# Editing an antibody Fv against a DUF1659 protein

The target is a DUF1659 domain-containing protein from Anoxybacillus.

Target sequence: MIQRSQLRLTFEVGVTETGKPMYKNKTYVIKPNATESSLVSVAQALASLQSAPLVHVYRTDVHVLGE

Starting Fv, numbered sequentially along each chain: VH: QVQLQESGPGLVKPSQTLSLTCSFSGFSLSTGMTRVGWIRQPSGKGLEWLAHISARRAIYYNPSLKSRLTISKDTSKNQVSLKITSVTAADTAVYFCARGGNKGYAFSSWGQGTLVTVSS VL: DIQMTQSTSSLSASVGDRVTITCRASQSIFFLLNWYQQKPGKAVKLLIYWGSSLESGVPSRFSGSGSGTDYTLTISSLQQEDFATYFCQQSYNAIYTFGQGTKLEIK

Modelled complex:
Amino acid sequence: MIQRSQLRLTFEVGVTETGKPMYKNKTYVIKPNATESSLVSVAQALASLQSAPLVHVYRTDVHVLGE
Amino acid sequence: QVQLQESGPGLVKPSQTLSLTCSFSGFSLSTGMTRVGWIRQPSGKGLEWLAHISARRAIYYNPSLKSRLTISKDTSKNQVSLKITSVTAADTAVYFCARGGNKGYAFSSWGQGTLVTVSS
Amino acid sequence: DIQMTQSTSSLSASVGDRVTITCRASQSIFFLLNWYQQKPGKAVKLLIYWGSSLESGVPSRFSGSGSGTDYTLTISSLQQEDFATYFCQQSYNAIYTFGQGTKLEIK
């Protein structure tokens, strides 16, 4: 059983002074039963509204095990 | 119309450094927001991504080739360059440059490619 | 890194056929999957980005589907100009990889 779910989008937003990529995360609390198709649609819409490229997408679910 | 044109030496001897240049027309690297990458294709084989540089100069290399690659962007010349050191016959390929915009890392525009042959 | 596998290297079909080309990633790439068309003597052309989004100027007979690890490119009614090699490419994690390609031959 999933107790908690989050969607995290990672965008490349710049470079550090030493030339390494700089990332920004956007995290959203989501319903545990949110479908993958809903999450894909949301992520695509958010990525289309900005110039920073989307480099990672994570869904994190906390499960209750052992019943 | 955005156009990309690869320029390279055609023929390179083993152990030398291969230098490639991608020149842009119809788009300014100094004012535009684009990611530029290099992809190669050995004869009769698939596509292999080599490197890309972001609009803000973040650099990414293919990990298997990283020690031999250098990508750079010169906005005053409207060019992106790639160097590959210590070449061998395995580096013989058509080399493409390509750009991507706000569609993640998709390469929406490609050059025609330039053949580089590594031979004695 | 993420391996992209196109299990079919060559495929023959007739004009008017429905053709499906598959691509599998070694791990989930969510939807960050692109499809390209390569024709002899022509620049490589982006067809589909983000798994299913059609690039501007690409005919509507092309479509993409899938998420996670399994993706497909479909040509609903094959035309003679669709003779080409098709590559999938993942853009997850900023370290790109291409599938080996599927050559589509028209008979």

Every structure and binding effect described here is computed, not measured.

## Step 1: VH Y60D and G104D

Problem: VH Tyr60, in CDR-H2, hydrogen-bonds to target Glu12 and Tyr23 and rests against Pro21. VH Gly104, in CDR-H3, grazes target Pro53. What happens when both become aspartate?

Solution: The predicted effect is strongly negative, and no reliable binding arrangement emerges. Asp60 probably loses the ring's packing and repels target Glu12, though either edit could be responsible. The starting design remains the parent, the best design so far.

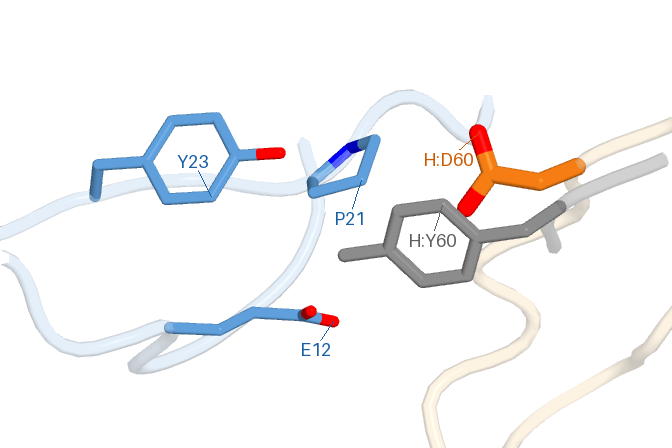
VH Y60D near target Glu12, Pro21 and Tyr23, with the old side chain gray, the new one orange and target residues blue. Here and below, any dashes link polar atoms that lie close in one sampled model; a bond that most other predictions lack is treated as absent in the text.

## Step 2: VH A58S and VL W50N

Problem: VH Ala58 sits against target Pro21. VL Trp50, in CDR-L2, covers target helix residues Gln44 and Ala47, its backbone hydrogen-bonding to Gln44. How do polar replacements fare?

Solution: They are predicted to weaken binding greatly, leaving the Fv's placement uncertain. Losing nonpolar surface at two sites is a plausible cause.

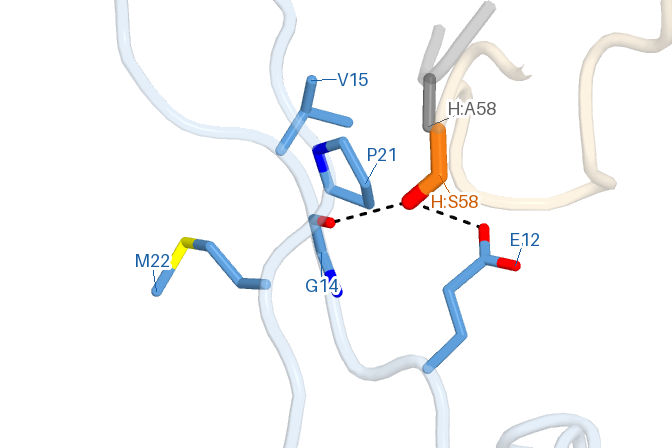
VH A58S beside target Glu12, Val15 and Pro21.

## Step 3: VH R57G and VL N93G

Problem: VH Arg57 only brushes target Val15. VL Asn93, in CDR-L3, packs and hydrogen-bonds with target His56 and forms a backbone-to-backbone hydrogen bond with Val55. What follows from removing both side chains?

Solution: The modelled interface improves, and this variant becomes the parent. VH Gly57 lightly meets target Val15 and Gly19, while VL Gly93 keeps only the backbone bond. VH Ser54 also loses its hydrogen bond to target Glu12. These contacts do not explain the gain; glycine may relieve strain in either loop.

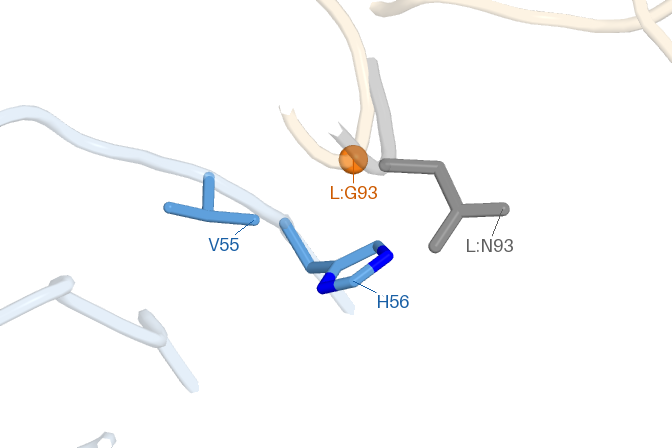
VL N93G beside target Val55 and His56.

## Step 4: VH Y60K and N102S

Problem: VH Tyr60 bonds to target Glu12 and Tyr23, while VH Asn102 just reaches target Ser51. What do lysine and serine do here?

Solution: The predicted effect is negative. VH Ser102 settles against target Ser51, and VH Lys60 keeps contact with target Pro21 but loses both hydrogen bonds. A positive charge near a glutamate apparently does not replace a well-placed tyrosine.

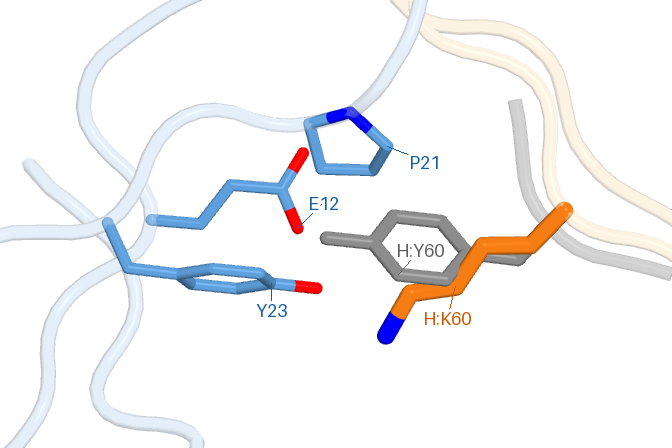
VH Y60K with target Glu12, Pro21 and Tyr23.

## Step 5: VH G104R and VL F31W

Problem: VH Gly104 skims target Pro53. VL Phe31, in CDR-L1, nestles among target Val40, Ala43, Gln44 and Leu54. What if both residues grow?

Solution: The modelled interface deteriorates sharply, with no dependable pose. Tryptophan may overfill the space beside the target helix, or arginine may crowd CDR-H3.

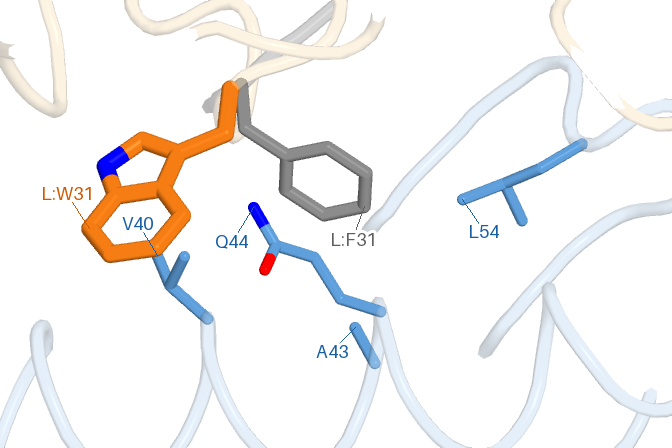
VL F31W, laid onto the parent's pose, among target Val40, Ala43, Gln44 and Leu54.

## Step 6: VH G57R and Y60A

Problem: VH Gly57 lightly touches target Val15 and Gly19, and VH Tyr60 engages target Glu12, Pro21 and Tyr23. What comes of restoring the arginine and replacing the tyrosine with alanine?

Solution: The pair is predicted to weaken binding severely, and the complex cannot be placed confidently. Alanine is the likelier cause, since it offers neither ring nor hydroxyl, whereas the starting design accommodates VH Arg57.

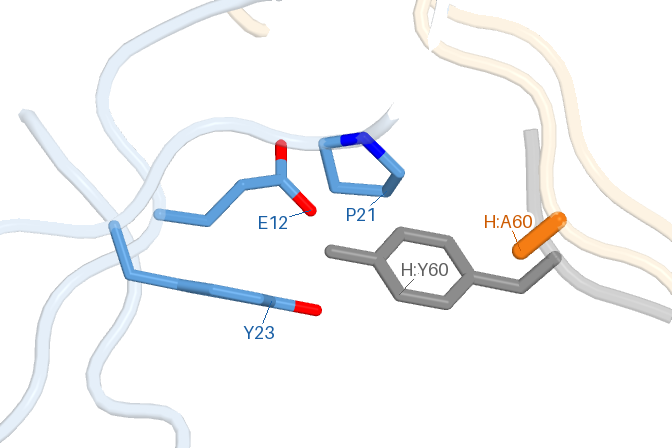
VH Y60A, laid onto the parent's pose, near target Glu12, Pro21 and Tyr23.

## Step 7: VL Y92G

Problem: VL Tyr92, in CDR-L3, lies against target His56 and hydrogen-bonds to the Val57 backbone. How does glycine compare?

Solution: The modelled interface deteriorates. VL Gly92 merely grazes target Val55, although VL Phe31 gains contact with target Val57. This target strand seems to favor a side chain that covers His56.

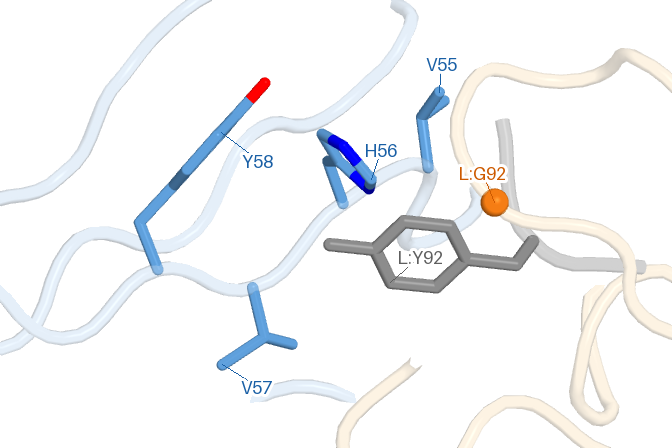
VL Y92G along target Val55, His56, Val57 and Tyr58.

## Step 8: VH Y60R and K103V

Problem: VH Tyr60 spans target Glu12, Pro21 and Tyr23, while VH Lys103 has no consistent target contact. What is the effect of arginine and valine?

Solution: The predicted effect is very negative, with no trustworthy contacts to inspect. Arginine may miss tyrosine's geometry despite its charge, and valine could also reshape CDR-H3.

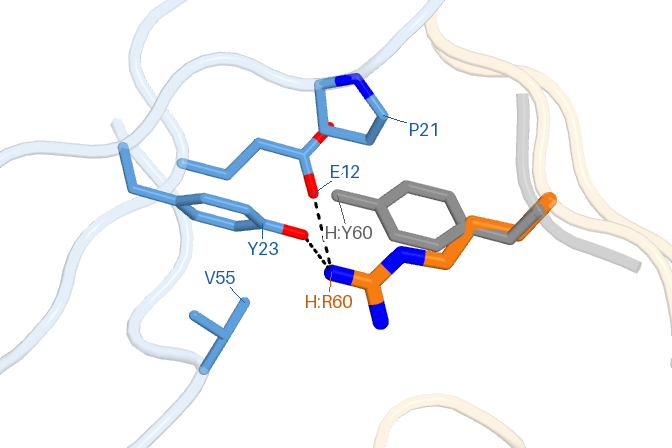
VH Y60R near target Glu12, Pro21, Tyr23 and Val55.

## Step 9: VH A58K

Problem: VH Ala58, in CDR-H2, meets target Pro21. What does lysine do in its place?

Solution: This edit alone is predicted to weaken binding greatly. No convincing pose remains, which suggests that a long, charged side chain fits poorly where the loop approaches the target.

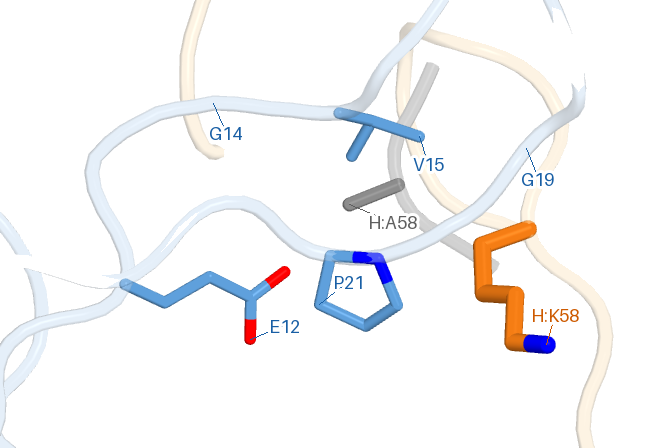
VH A58K near target Val15, Gly19 and Pro21.

## Step 10: VL F30V and W50I

Problem: VL Phe30 contacts target Val57, and VL Trp50 lies across target Gln44, Ala47 and Ser48. How do branched aliphatic residues compare with these rings?

Solution: The predicted effect is negative. VL Val30 still reaches target Val57. VL Ile50 touches target Ser48 and bonds through its backbone to Gln44, but loses the packing against Gln44 and Ala47. Neighbors gain contacts, including VL Leu32 with target Leu54, yet these apparently do not make up for the lost aromatic surface.

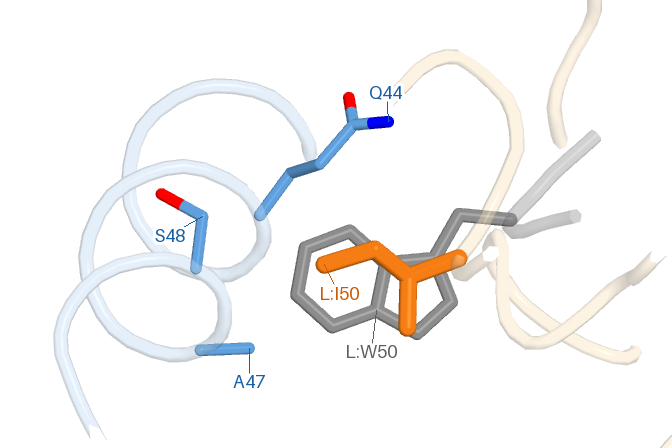
VL W50I beside target Gln44, Ala47 and Ser48.

## Step 11: VL Y92L

Problem: VL Tyr92 covers target His56 and bonds to the Val57 backbone. What happens with leucine?

Solution: Leucine is predicted to strengthen binding and joins the parent. It keeps the His56 packing without the hydrogen bond, so nonpolar coverage seems to matter more. Elsewhere, VH Ile59 gains a backbone-to-backbone bond with target Gly19, and VL Phe31 reaches target Val57; both may contribute.

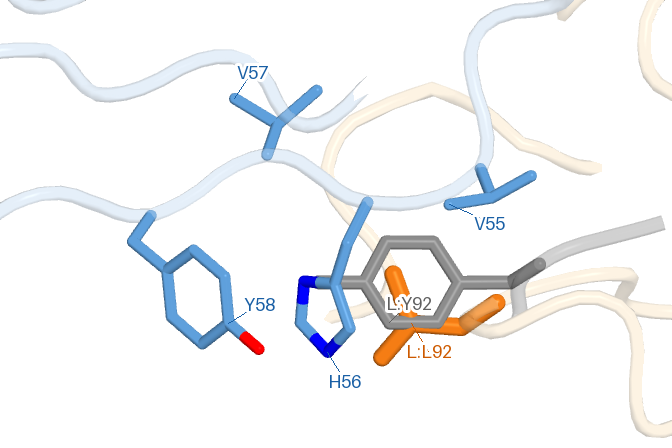
VL Y92L along target Val55, His56, Val57 and Tyr58.

## Step 12: VH A58K

Problem: In the current parent, VH Ala58 touches target Val15 as well as Pro21. How does lysine fare in this setting?

Solution: The modelled interface again deteriorates badly, and the pose is uncertain. The same result in two parents supports the inference that space here is tight.

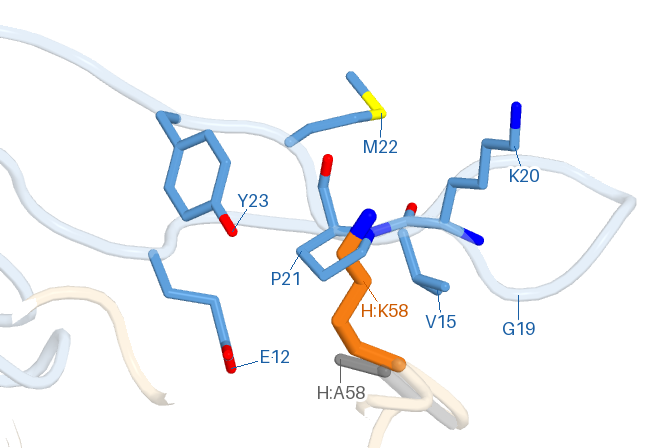
VH A58K, laid onto the parent's pose, near target Val15, Lys20 and Pro21.

## Step 13: VH L29F and VL L92W

Problem: VH Leu29, in CDR-H1, makes no lasting target contact, and VL Leu92 rests on target His56. What if both become aromatic?

Solution: The predicted effect is strongly positive, and both edits carry forward. VL Trp92 spreads over target His56, Val57 and Tyr58, while VH Arg56 gains packing against target Gly14. The broad indole plausibly suits this strand. VH Phe29 still lacks steady contact, but an indirect contribution cannot be excluded.

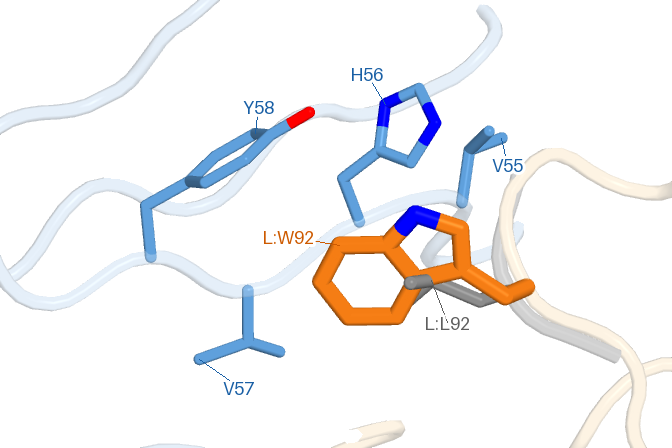
VL L92W along target Val55, His56, Val57 and Tyr58.

## Step 14: VL F31Y

Problem: VL Phe31 sits among target Val40, Ala43, Gln44, Leu54 and Val57. What does adding a hydroxyl do?

Solution: It is predicted to weaken binding substantially. VL Tyr31 keeps only target Val40. Although VL Trp92 gains a bond to the target Val57 backbone, hydrogen bonds from VL Trp50 to target Gln44 and VH Tyr105 to target Glu12 disappear. The largely nonpolar pocket probably cannot house the hydroxyl, so the Fv shifts.

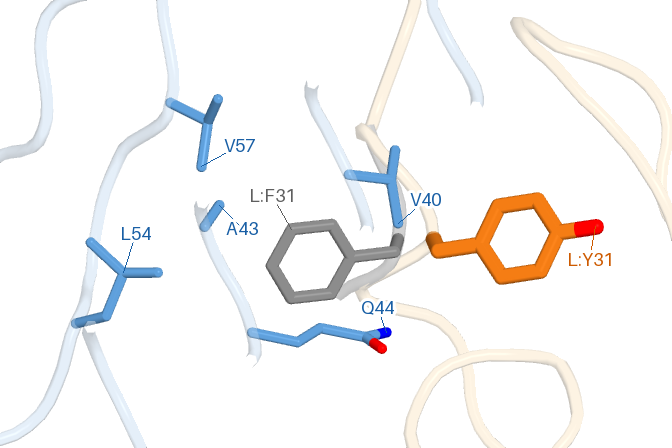
VL F31Y among target Val40, Ala43, Gln44, Leu54 and Val57.

## Step 15: VH A58N and VL F31Y

Problem: VH Ala58 now contacts target Val15, and VL Phe31 occupies the pocket between target Val40 and Leu54. How do asparagine and tyrosine behave together?

Solution: The modelled interface deteriorates greatly, leaving no credible pose. Tyrosine is already costly alone, so asparagine's share is unclear, but it offers no rescue.

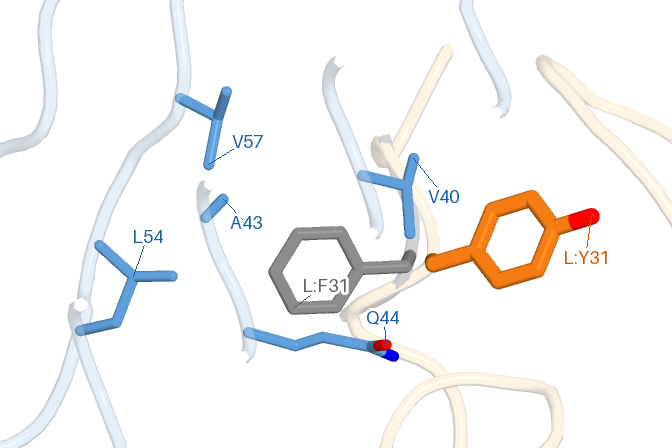
VL F31Y with target Val40, Ala43, Gln44, Leu54 and Val57.

## Step 16: VL S91D and W92L

Problem: VL Ser91 brushes target Val55, and VL Trp92 covers target His56, Val57 and Tyr58. What results from aspartate and leucine?

Solution: The predicted effect is strongly negative, and the Fv finds no reliable placement. Leucine presumably gives up coverage, but it is tolerated in step 11, so a charge beside nonpolar target Val55 may add to the damage.

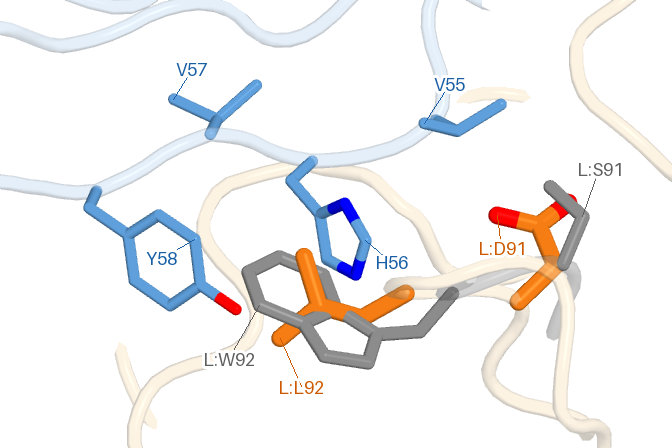
VL W92L and S91D along target Val55, His56, Val57 and Tyr58.

## Step 17: VL F31H

Problem: VL Phe31 touches target Val40, Ala43, Gln44, Leu54 and Val57. How does histidine's smaller ring compare?

Solution: Histidine is predicted to weaken binding, so the parent stays. Like tyrosine, it retains only target Val40. VL Phe30 and Trp92 gain contacts, but VH Asn102 and Tyr105 lose hydrogen bonds to the target. Since smaller and larger rings both fall short, the pocket probably selects for nonpolar character as well as size.

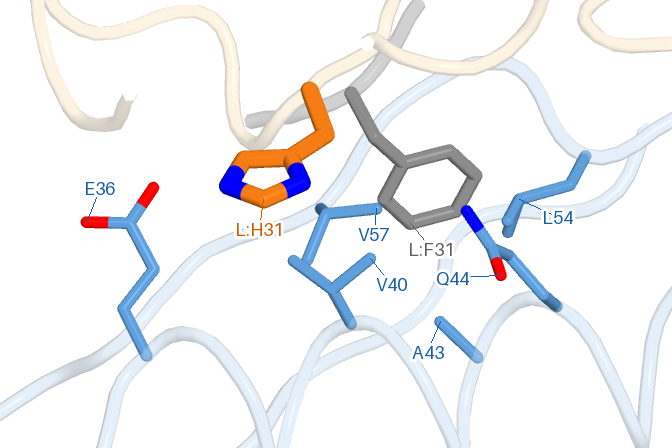
VL F31H near target Glu36, Val40, Ala43, Gln44, Leu54 and Val57.

## The design with VH L29F and R57G, VL Y92W and N93G

The variant from step 13 is the best overall, with predicted binding far stronger than that of the starting design.

Its sequence: VH: QVQLQESGPGLVKPSQTLSLTCSFSGFSFSTGMTRVGWIRQPSGKGLEWLAHISARGAIYYNPSLKSRLTISKDTSKNQVSLKITSVTAADTAVYFCARGGNKGYAFSSWGQGTLVTVSS VL: DIQMTQSTSSLSASVGDRVTITCRASQSIFFLLNWYQQKPGKAVKLLIYWGSSLESGVPSRFSGSGSGTDYTLTISSLQQEDFATYFCQQSWGAIYTFGQGTKLEIK

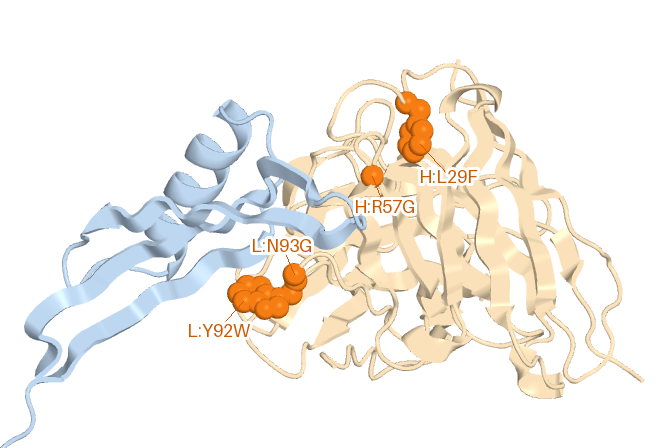
The whole final complex, with the target pale blue, the binder pale orange and side chains that differ from the start as orange spheres.

What does this target want from a binder? On VL, the predictions favor Phe31 in the pocket between the target's helix and strand, and a broad nonpolar residue at 92, with tryptophan over target His56, Val57 and Tyr58 in the best design. VL position 93 holds target Val55 through its backbone, so glycine suffices. VL Phe30 and Trp50 appear worth keeping, though the evidence comes from paired edits.

On VH, the predictions favor a small alanine at 58 and, again from paired edits, Tyr60 for its hydrogen bonds to target Glu12 and Tyr23. In the final model, target Glu12 also forms a salt bridge with VH Arg35 and a hydrogen bond with VH Tyr105, neither of which is varied here.

The predictions argue against lysine at VH 58, charged or short replacements for VH Tyr60, polar or oversized rings at VL 31, glycine at VL 92 and, more tentatively, aspartate at VL 91.